Engineer: What surface does this minibinder cover?

Analyst: A mostly helical face of the MIF4G domain of Arabidopsis thaliana UPF2, a regulator of nonsense transcripts. Every structure and every effect on binding here is a computational judgment, not a measurement.

Engineer: The target sequence is: TAVIKKLKQINEEQREGLMDDLRGVNLSKFVSEAVTAICEAKLKSSDIQAAVQICSLLHQRYKEFSASLTQGLLKVFFPGKSAEDLEADKNSKAMKKRSTLKLLLELYYVGVIEDSNIFINIIKDLTSVEQLKDRDTTQTNLTLLTSFARQGRIFLGLPISGQDEDFFKGLDVTADQKKSFKKAFNTYYDALADLLQSEHKLLL

The 86-residue starting binder is: MTIEEKIEAFLEKVKGYGGGFPAGAKSEELRELARAGKKLYREAQRELPKAKNPEELEEKADFAMYEVERLIDAADFIEVKEARAQ

This is the structural model for those sequences.
Amino acid sequence: TAVIKKLKQINEEQREGLMDDLRGVNLSKFVSEAVTAICEAKLKSSDIQAAVQICSLLHQRYKEFSASLTQGLLKVFFPGKSAEDLEADKNSKAMKKRSTLKLLLELYYVGVIEDSNIFINIIKDLTSVEQLKDRDTTQTNLTLLTSFARQGRIFLGLPISGQDEDFFKGLDVTADQKKSFKKAFNTYYDALADLLQSEHKLLL
Amino acid sequence: MTIEEKIEAFLEKVKGYGGGFPAGAKSEELRELARAGKKLYREAQRELPKAKNPEELEEKADFAMYEVERLIDAADFIEVKEARAQ
């Protein structure tokens, strides 16, 4: 109801009030509506941390939340024929994909999402031959892959600036998870670099 | 130029950068472009209260910031790639 409408408009300014509202209601019969509202939210980069905290709270309170949220967020990348949003323009879709990828990664880092295979599947889809036929789609996909490579350098063990070294403090990433993501990133990292260089030459 | 026209010019300038950089581009070049886009984004935010169509201006500004973030990601990626090649 009113709380669910607020979930469609998650932002940093309203985070504390929304968290309080969520603590004061029982949404056990409305988990799917809460998931839908979060999936429809237009999240700026500055709003991702608020979304992570709200999702963490809901995950702690409702057992089915994480699985439902993961499936809903993945529809941005794997919408199926009947779920395709023909009304959204190209720019809105690109922005939605990027904010959704950032949210998925942060939720994985804090343990709300535990399945690392979703990221391997996203990478495979973004690099598929079918998607790379169109220049606009290729540019969108390369942007997403670049963002994923930047955020995923934790899994590659690459040098991180002094500020970035603190990202690992408090993170609950197991050795097995780190190994799995490092393997996935190493498989695609040099290919991603070659794609970025090759696409630029074609655009000259 | 209006803020809308400045944003359109910025988007056209960076349009077609697949990974966000020209061949041989240095990370500093991409960061300079990103700073220019951030400046336009801030100007658009100041203009929103008096815009005739604030929803349209906000959408253009949001996409400009999306492109700014793409350029920053590409610059970071170039620096990481160069570090790995060492």

How do they meet?

Analyst: Mainly through binder helix 3. Its acidic residues pair with the target's K44, R98 and R150, while its F63 and Y66 lie around target M95 and its F77 reaches target Y189. Binder loops around positions 21 and 80 add contacts. Each candidate carries binder mutations and is compared with the template, the best design so far.

Engineer: Is A23F with F77Y something I'd regret ordering, binding-wise?

Analyst: Not really; predicted binding is about the same, so the template stays. Binder position 23 trades a backbone hydrogen bond to target H200 for packing against A193 and L196. Binder residue 77, now bearing a hydroxyl, leaves those two residues and others, keeping target A149 and gaining L158. The pose shifts, and gains may offset losses.

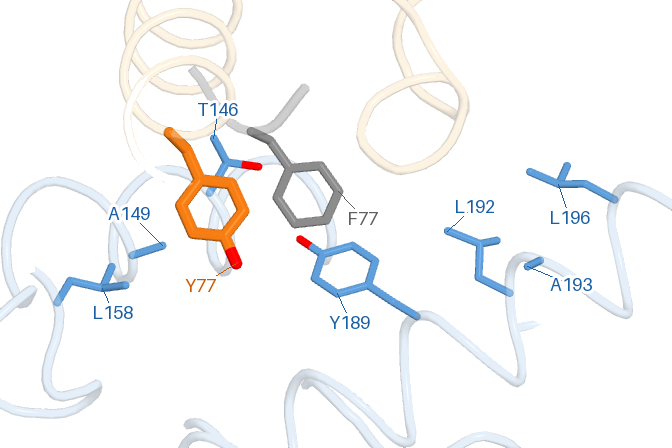
F77Y near target A149, L158 and Y189, with the old side chain gray, the new one orange and target residues blue. Each close-up shows one of several predicted models, with close polar atoms joined by dashes; the text counts only contacts that most of the models share.

Engineer: Does Y66F with D76E weaken or strengthen the association?

Analyst: It weakens it greatly in the prediction, and is dropped. In the template, binder Y66 lies against target A94, M95, R98 and T143, and binder D76 pairs with target R150. One mutation removes a hydroxyl and the other lengthens an acid. The candidate cannot be placed reliably, so contacts cannot tell us which matters.

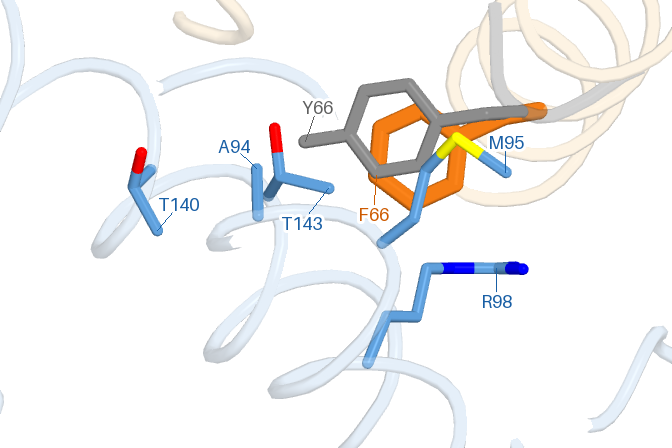
Y66F with target A94, M95, R98 and T143.

Engineer: True or false: combining G19I, A23F and V80W changes binding very little.

Analyst: False; predicted binding improves, and this becomes the template. In a shifted pose, binder I19 rests against target R135, T138, Q139 and L196, whereas glycine only grazes the surface. Binder F23 covers target A193 and L196, and binder W80 keeps target L158 but loses Y189. Extra nonpolar contact from the loop may help, though no single mutation can take the credit.

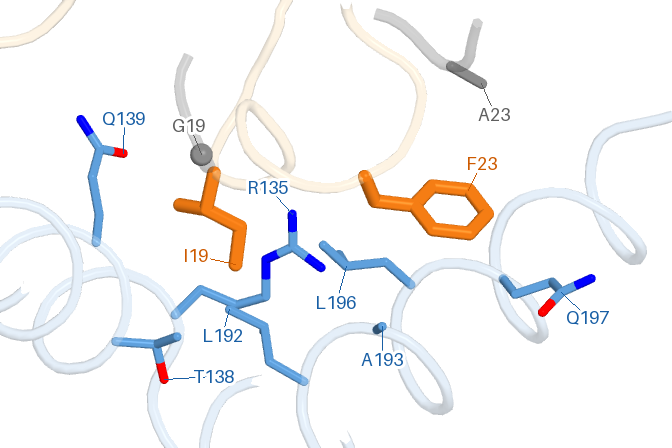
G19I and A23F with target R135, T138, Q139, A193 and L196.

Engineer: Would I regret ordering P22F with D76E?

Analyst: Not really; modelled binding hardly moves, and the template stands. The pose shifts, and binder position 22 gives up target L142 to merely brush Q139. Binder E76 preserves the salt bridge to target R150. Glutamate seems tolerable there, which suggests that Y66F is behind the earlier drop.

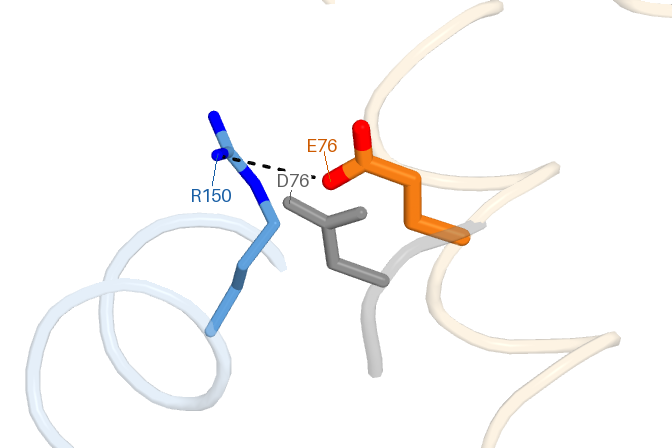
D76E beside target R150.

Engineer: Does F23A with W80N weaken or strengthen the association?

Analyst: It is predicted to strengthen it slightly, so both carry forward. Restoring alanine at binder position 23 removes the packing with target A193 and L196, and binder N80 has no lasting contact. As the pose adjusts, binder F21 reaches target Q197 and binder R84 takes over target L158. Neither large ring appears necessary, but the contacts don't clearly explain the gain.

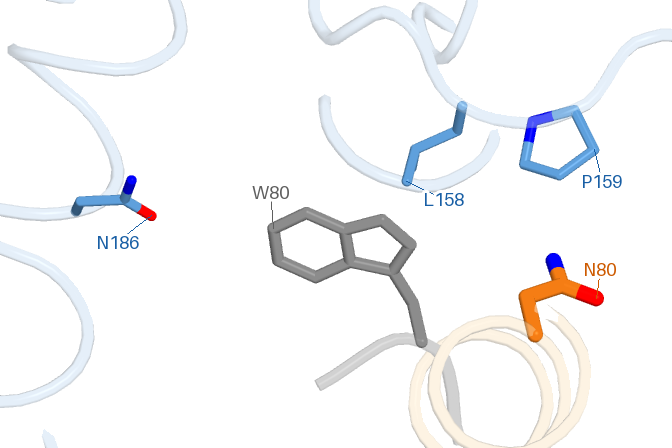
W80N near target L158, P159 and N186.

Engineer: True or false: Y66E with R84M makes little difference to binding.

Analyst: False; computed binding deteriorates sharply, with no dependable pose, and neither is kept. Y66E replaces the ring lying on target M95 and R98 with a smaller acid, and R84M alters a loop residue touching target L158. Although an acid could pair with target R98, losing the tyrosine is the likelier cause, since both candidates that replace it fare badly.

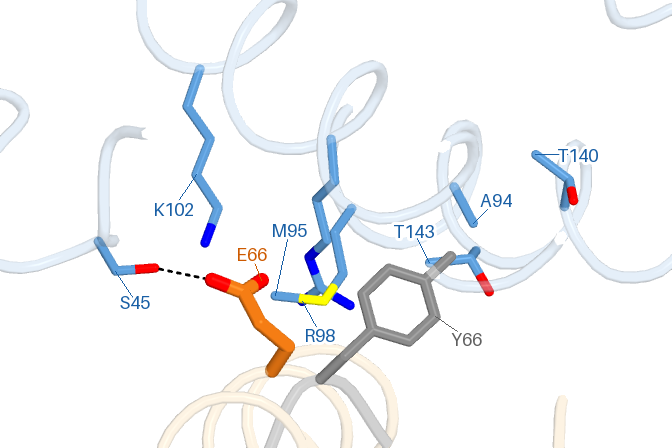
Y66E with target M95, R98, K102 and T143.

Engineer: Is D73W with D76W an order I'd regret?

Analyst: Probably; predicted binding gets far worse, so the template holds. Both helix 3 aspartates form salt bridges with target R150, and binder D73 also fits against target T146 and S147. No reliable pose emerges with the tryptophans. Lost charge pairing, added bulk or both could be responsible.

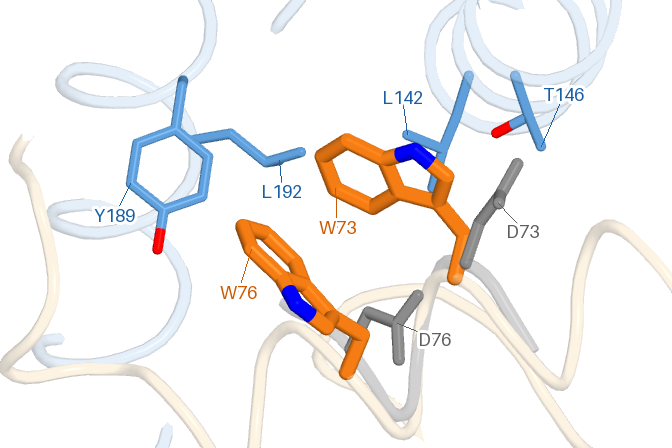
D73W and D76W near target L142, T146 and Y189, with the old binder laid onto the new pose.

Engineer: Do I19G, A74V and D76E together weaken or strengthen the association?

Analyst: Neither, by the prediction, and they are not adopted. Binder position 19 loses its packing, which in this template is against target T146 and Y189. Meanwhile binder V74 reaches target L196, and binder E76 still pairs with target R150. New backbone hydrogen bonds from binder G16 and Y17 to target H200 may help compensate for the missing isoleucine.

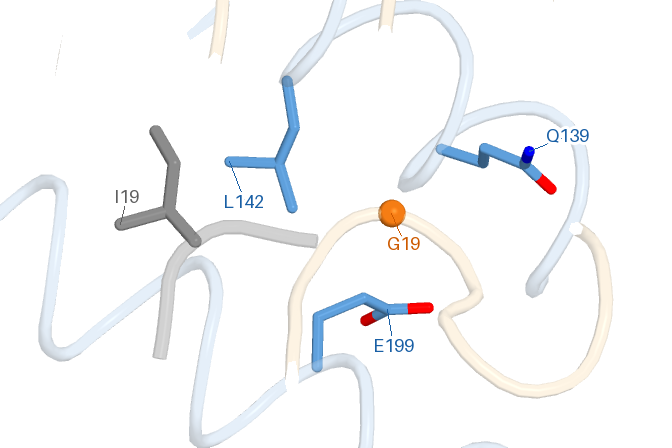
I19G near target Q139, L142 and E199, with the old binder overlaid on the new pose.

Engineer: True or false: K38R with A74L changes binding very little.

Analyst: False; modelled binding improves, giving a new template. Direct contacts don't explain it: position 38, in binder helix 2, has no stable target contact, and binder L74 only skims target T146, as alanine does. The pose shifts, bringing binder I19 against target T138 with a backbone hydrogen bond to Q139. The effect may be indirect, perhaps through the binder's own packing.

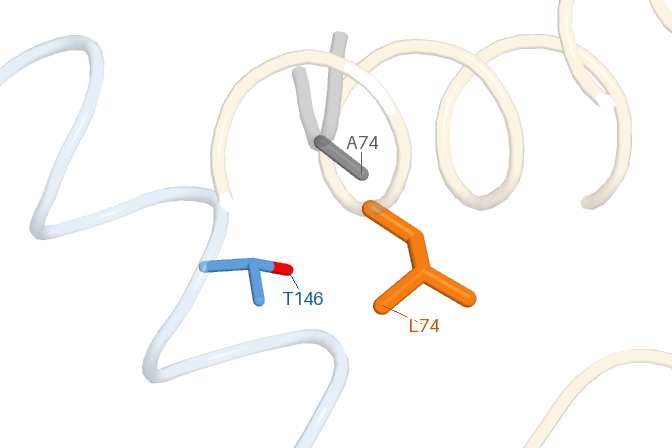
A74L beside target T146.

Engineer: Would I regret ordering G20R, A23F and D76S together?

Analyst: Probably; binding is expected to worsen, so they are discarded. Binder S76 loses the salt bridge to target R150, and binder R20 puts a positive charge near target R135. Binder F23 gains nonpolar contact with target Y189, L192, A193 and L196, but the electrostatic costs may outweigh that. Binder E69 also loses its pairing with target K102.

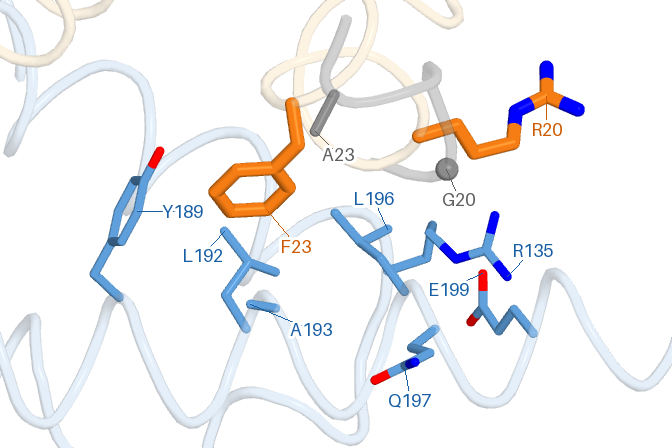
A23F and G20R with target R135, Y189, L192 and L196.

Engineer: Does G20R with K81R weaken or strengthen the association?

Analyst: It is predicted to do neither, and the template remains. Binder R20 again sits near target R135, but now also pairs with target E199. Binder position 81 just grazes target Y189 either way. Arginine can evidently be accommodated at position 20, which points toward D76S in the previous candidate without isolating it.

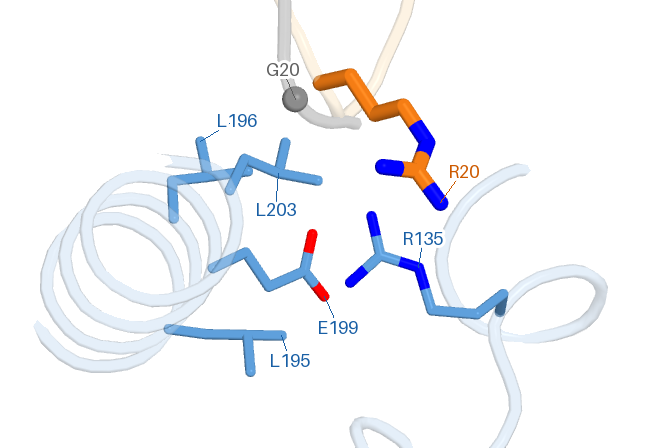
G20R with target R135, L196 and E199.

Engineer: True or false: F63M with E82I leaves binding much as it is.

Analyst: False; predicted binding falls steeply, and both are rejected. Binder F63 lies against target N91 and M95, whereas the flexible methionine finds no steady partner. Binder I82 newly meets target T146 and A149 in a shifted pose that costs binder Y66 and E69 some contacts. Losing the ring may loosen helix 3, or the new nonpolar side chain may favor another placement.

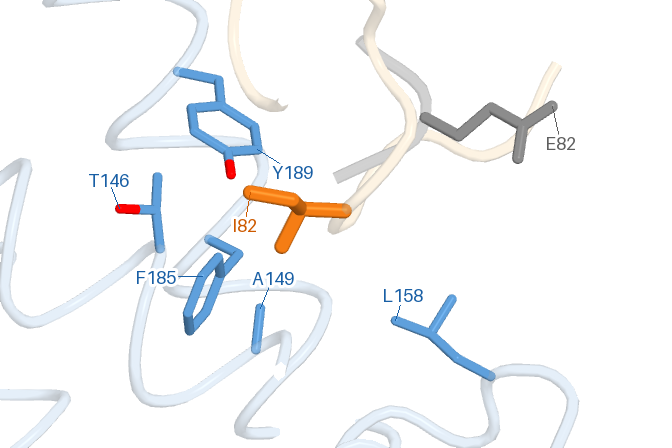
E82I near target T146, A149 and Y189, with the old binder laid onto the new pose.

Engineer: Is I19A with F21L and R84E something I'd regret ordering?

Analyst: Not really; computed binding is about level, so the template is unchanged. The pose shifts, and binder position 19 exchanges backbone hydrogen bonds to target R135 and Q139 for packing with L192 and L203. Binder L21 settles against target A193 and L196, while binder E84 lightly touches target K182. The loop seems to find a comparable arrangement.

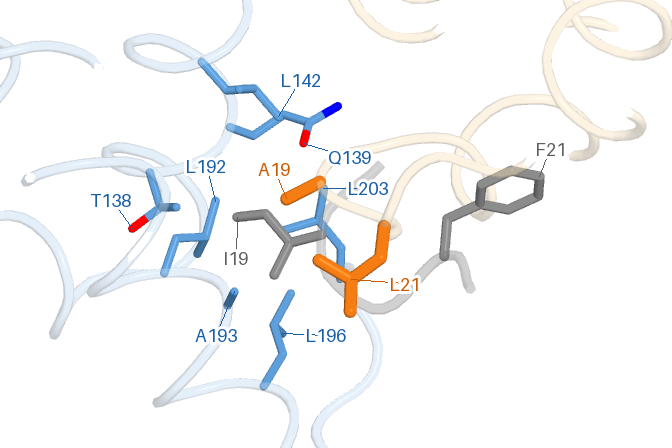
I19A and F21L with target Q139, L192, L196 and L203.

Engineer: Do I19A and F21L alone weaken or strengthen the association?

Analyst: They weaken it slightly in the prediction, and are left behind. Binder A19 again lacks those hydrogen bonds, now lying against target L142, and the backbone of binder L21 bonds to target Q197. In this shifted pose, binder F77 loses target T146. Only R84E separates this candidate from the previous one, so it may help a little in that background.

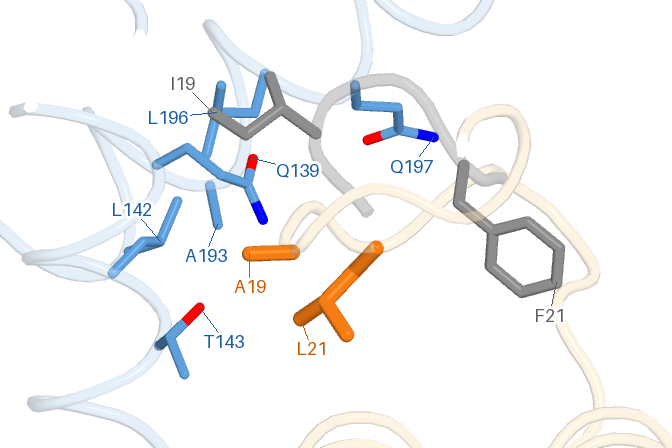
I19A and F21L near target L142, L196 and Q197, with the old binder overlaid on the new pose.

Engineer: Which design comes out best overall?

Analyst: The one carrying G19I, K38R, A74L and V80N. It is predicted to bind far better than the start, with moderate confidence in its interface. Its sequence is: MTIEEKIEAFLEKVKGYGIGFPAGAKSEELRELARAGRKLYREAQRELPKAKNPEELEEKADFAMYEVERLIDLADFIENKEARAQ

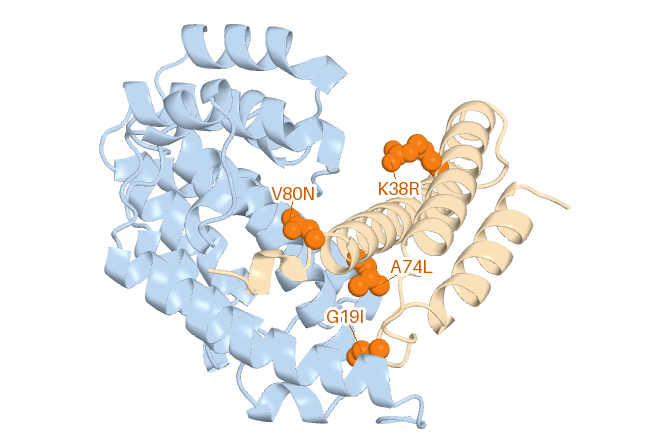
The final complex, with the target pale blue, the binder pale orange and side chains that differ from the start as orange spheres.

Engineer: So what does this target want from a binder?

Analyst: The predictions favor a helix 3 that combines acids with aromatic rings. Binder E58 and D62 pair with target K44, binder E69 with target R98 and K102, and binder D73 and D76 with target R150; glutamate also appears acceptable at 76. Binder F63 and Y66 cover the patch around target M95, and binder F77 lies against target T146, F185 and Y189.

They also favor binder I19 near target T138 and Q139, though other loop arrangements can compensate, and the binder pair R38 and L74. They argue against replacing binder Y66 or F63, removing the acids facing target R150, or assuming that bulkier loop residues help. Because the mutations come in groups, each single-position preference remains an inference.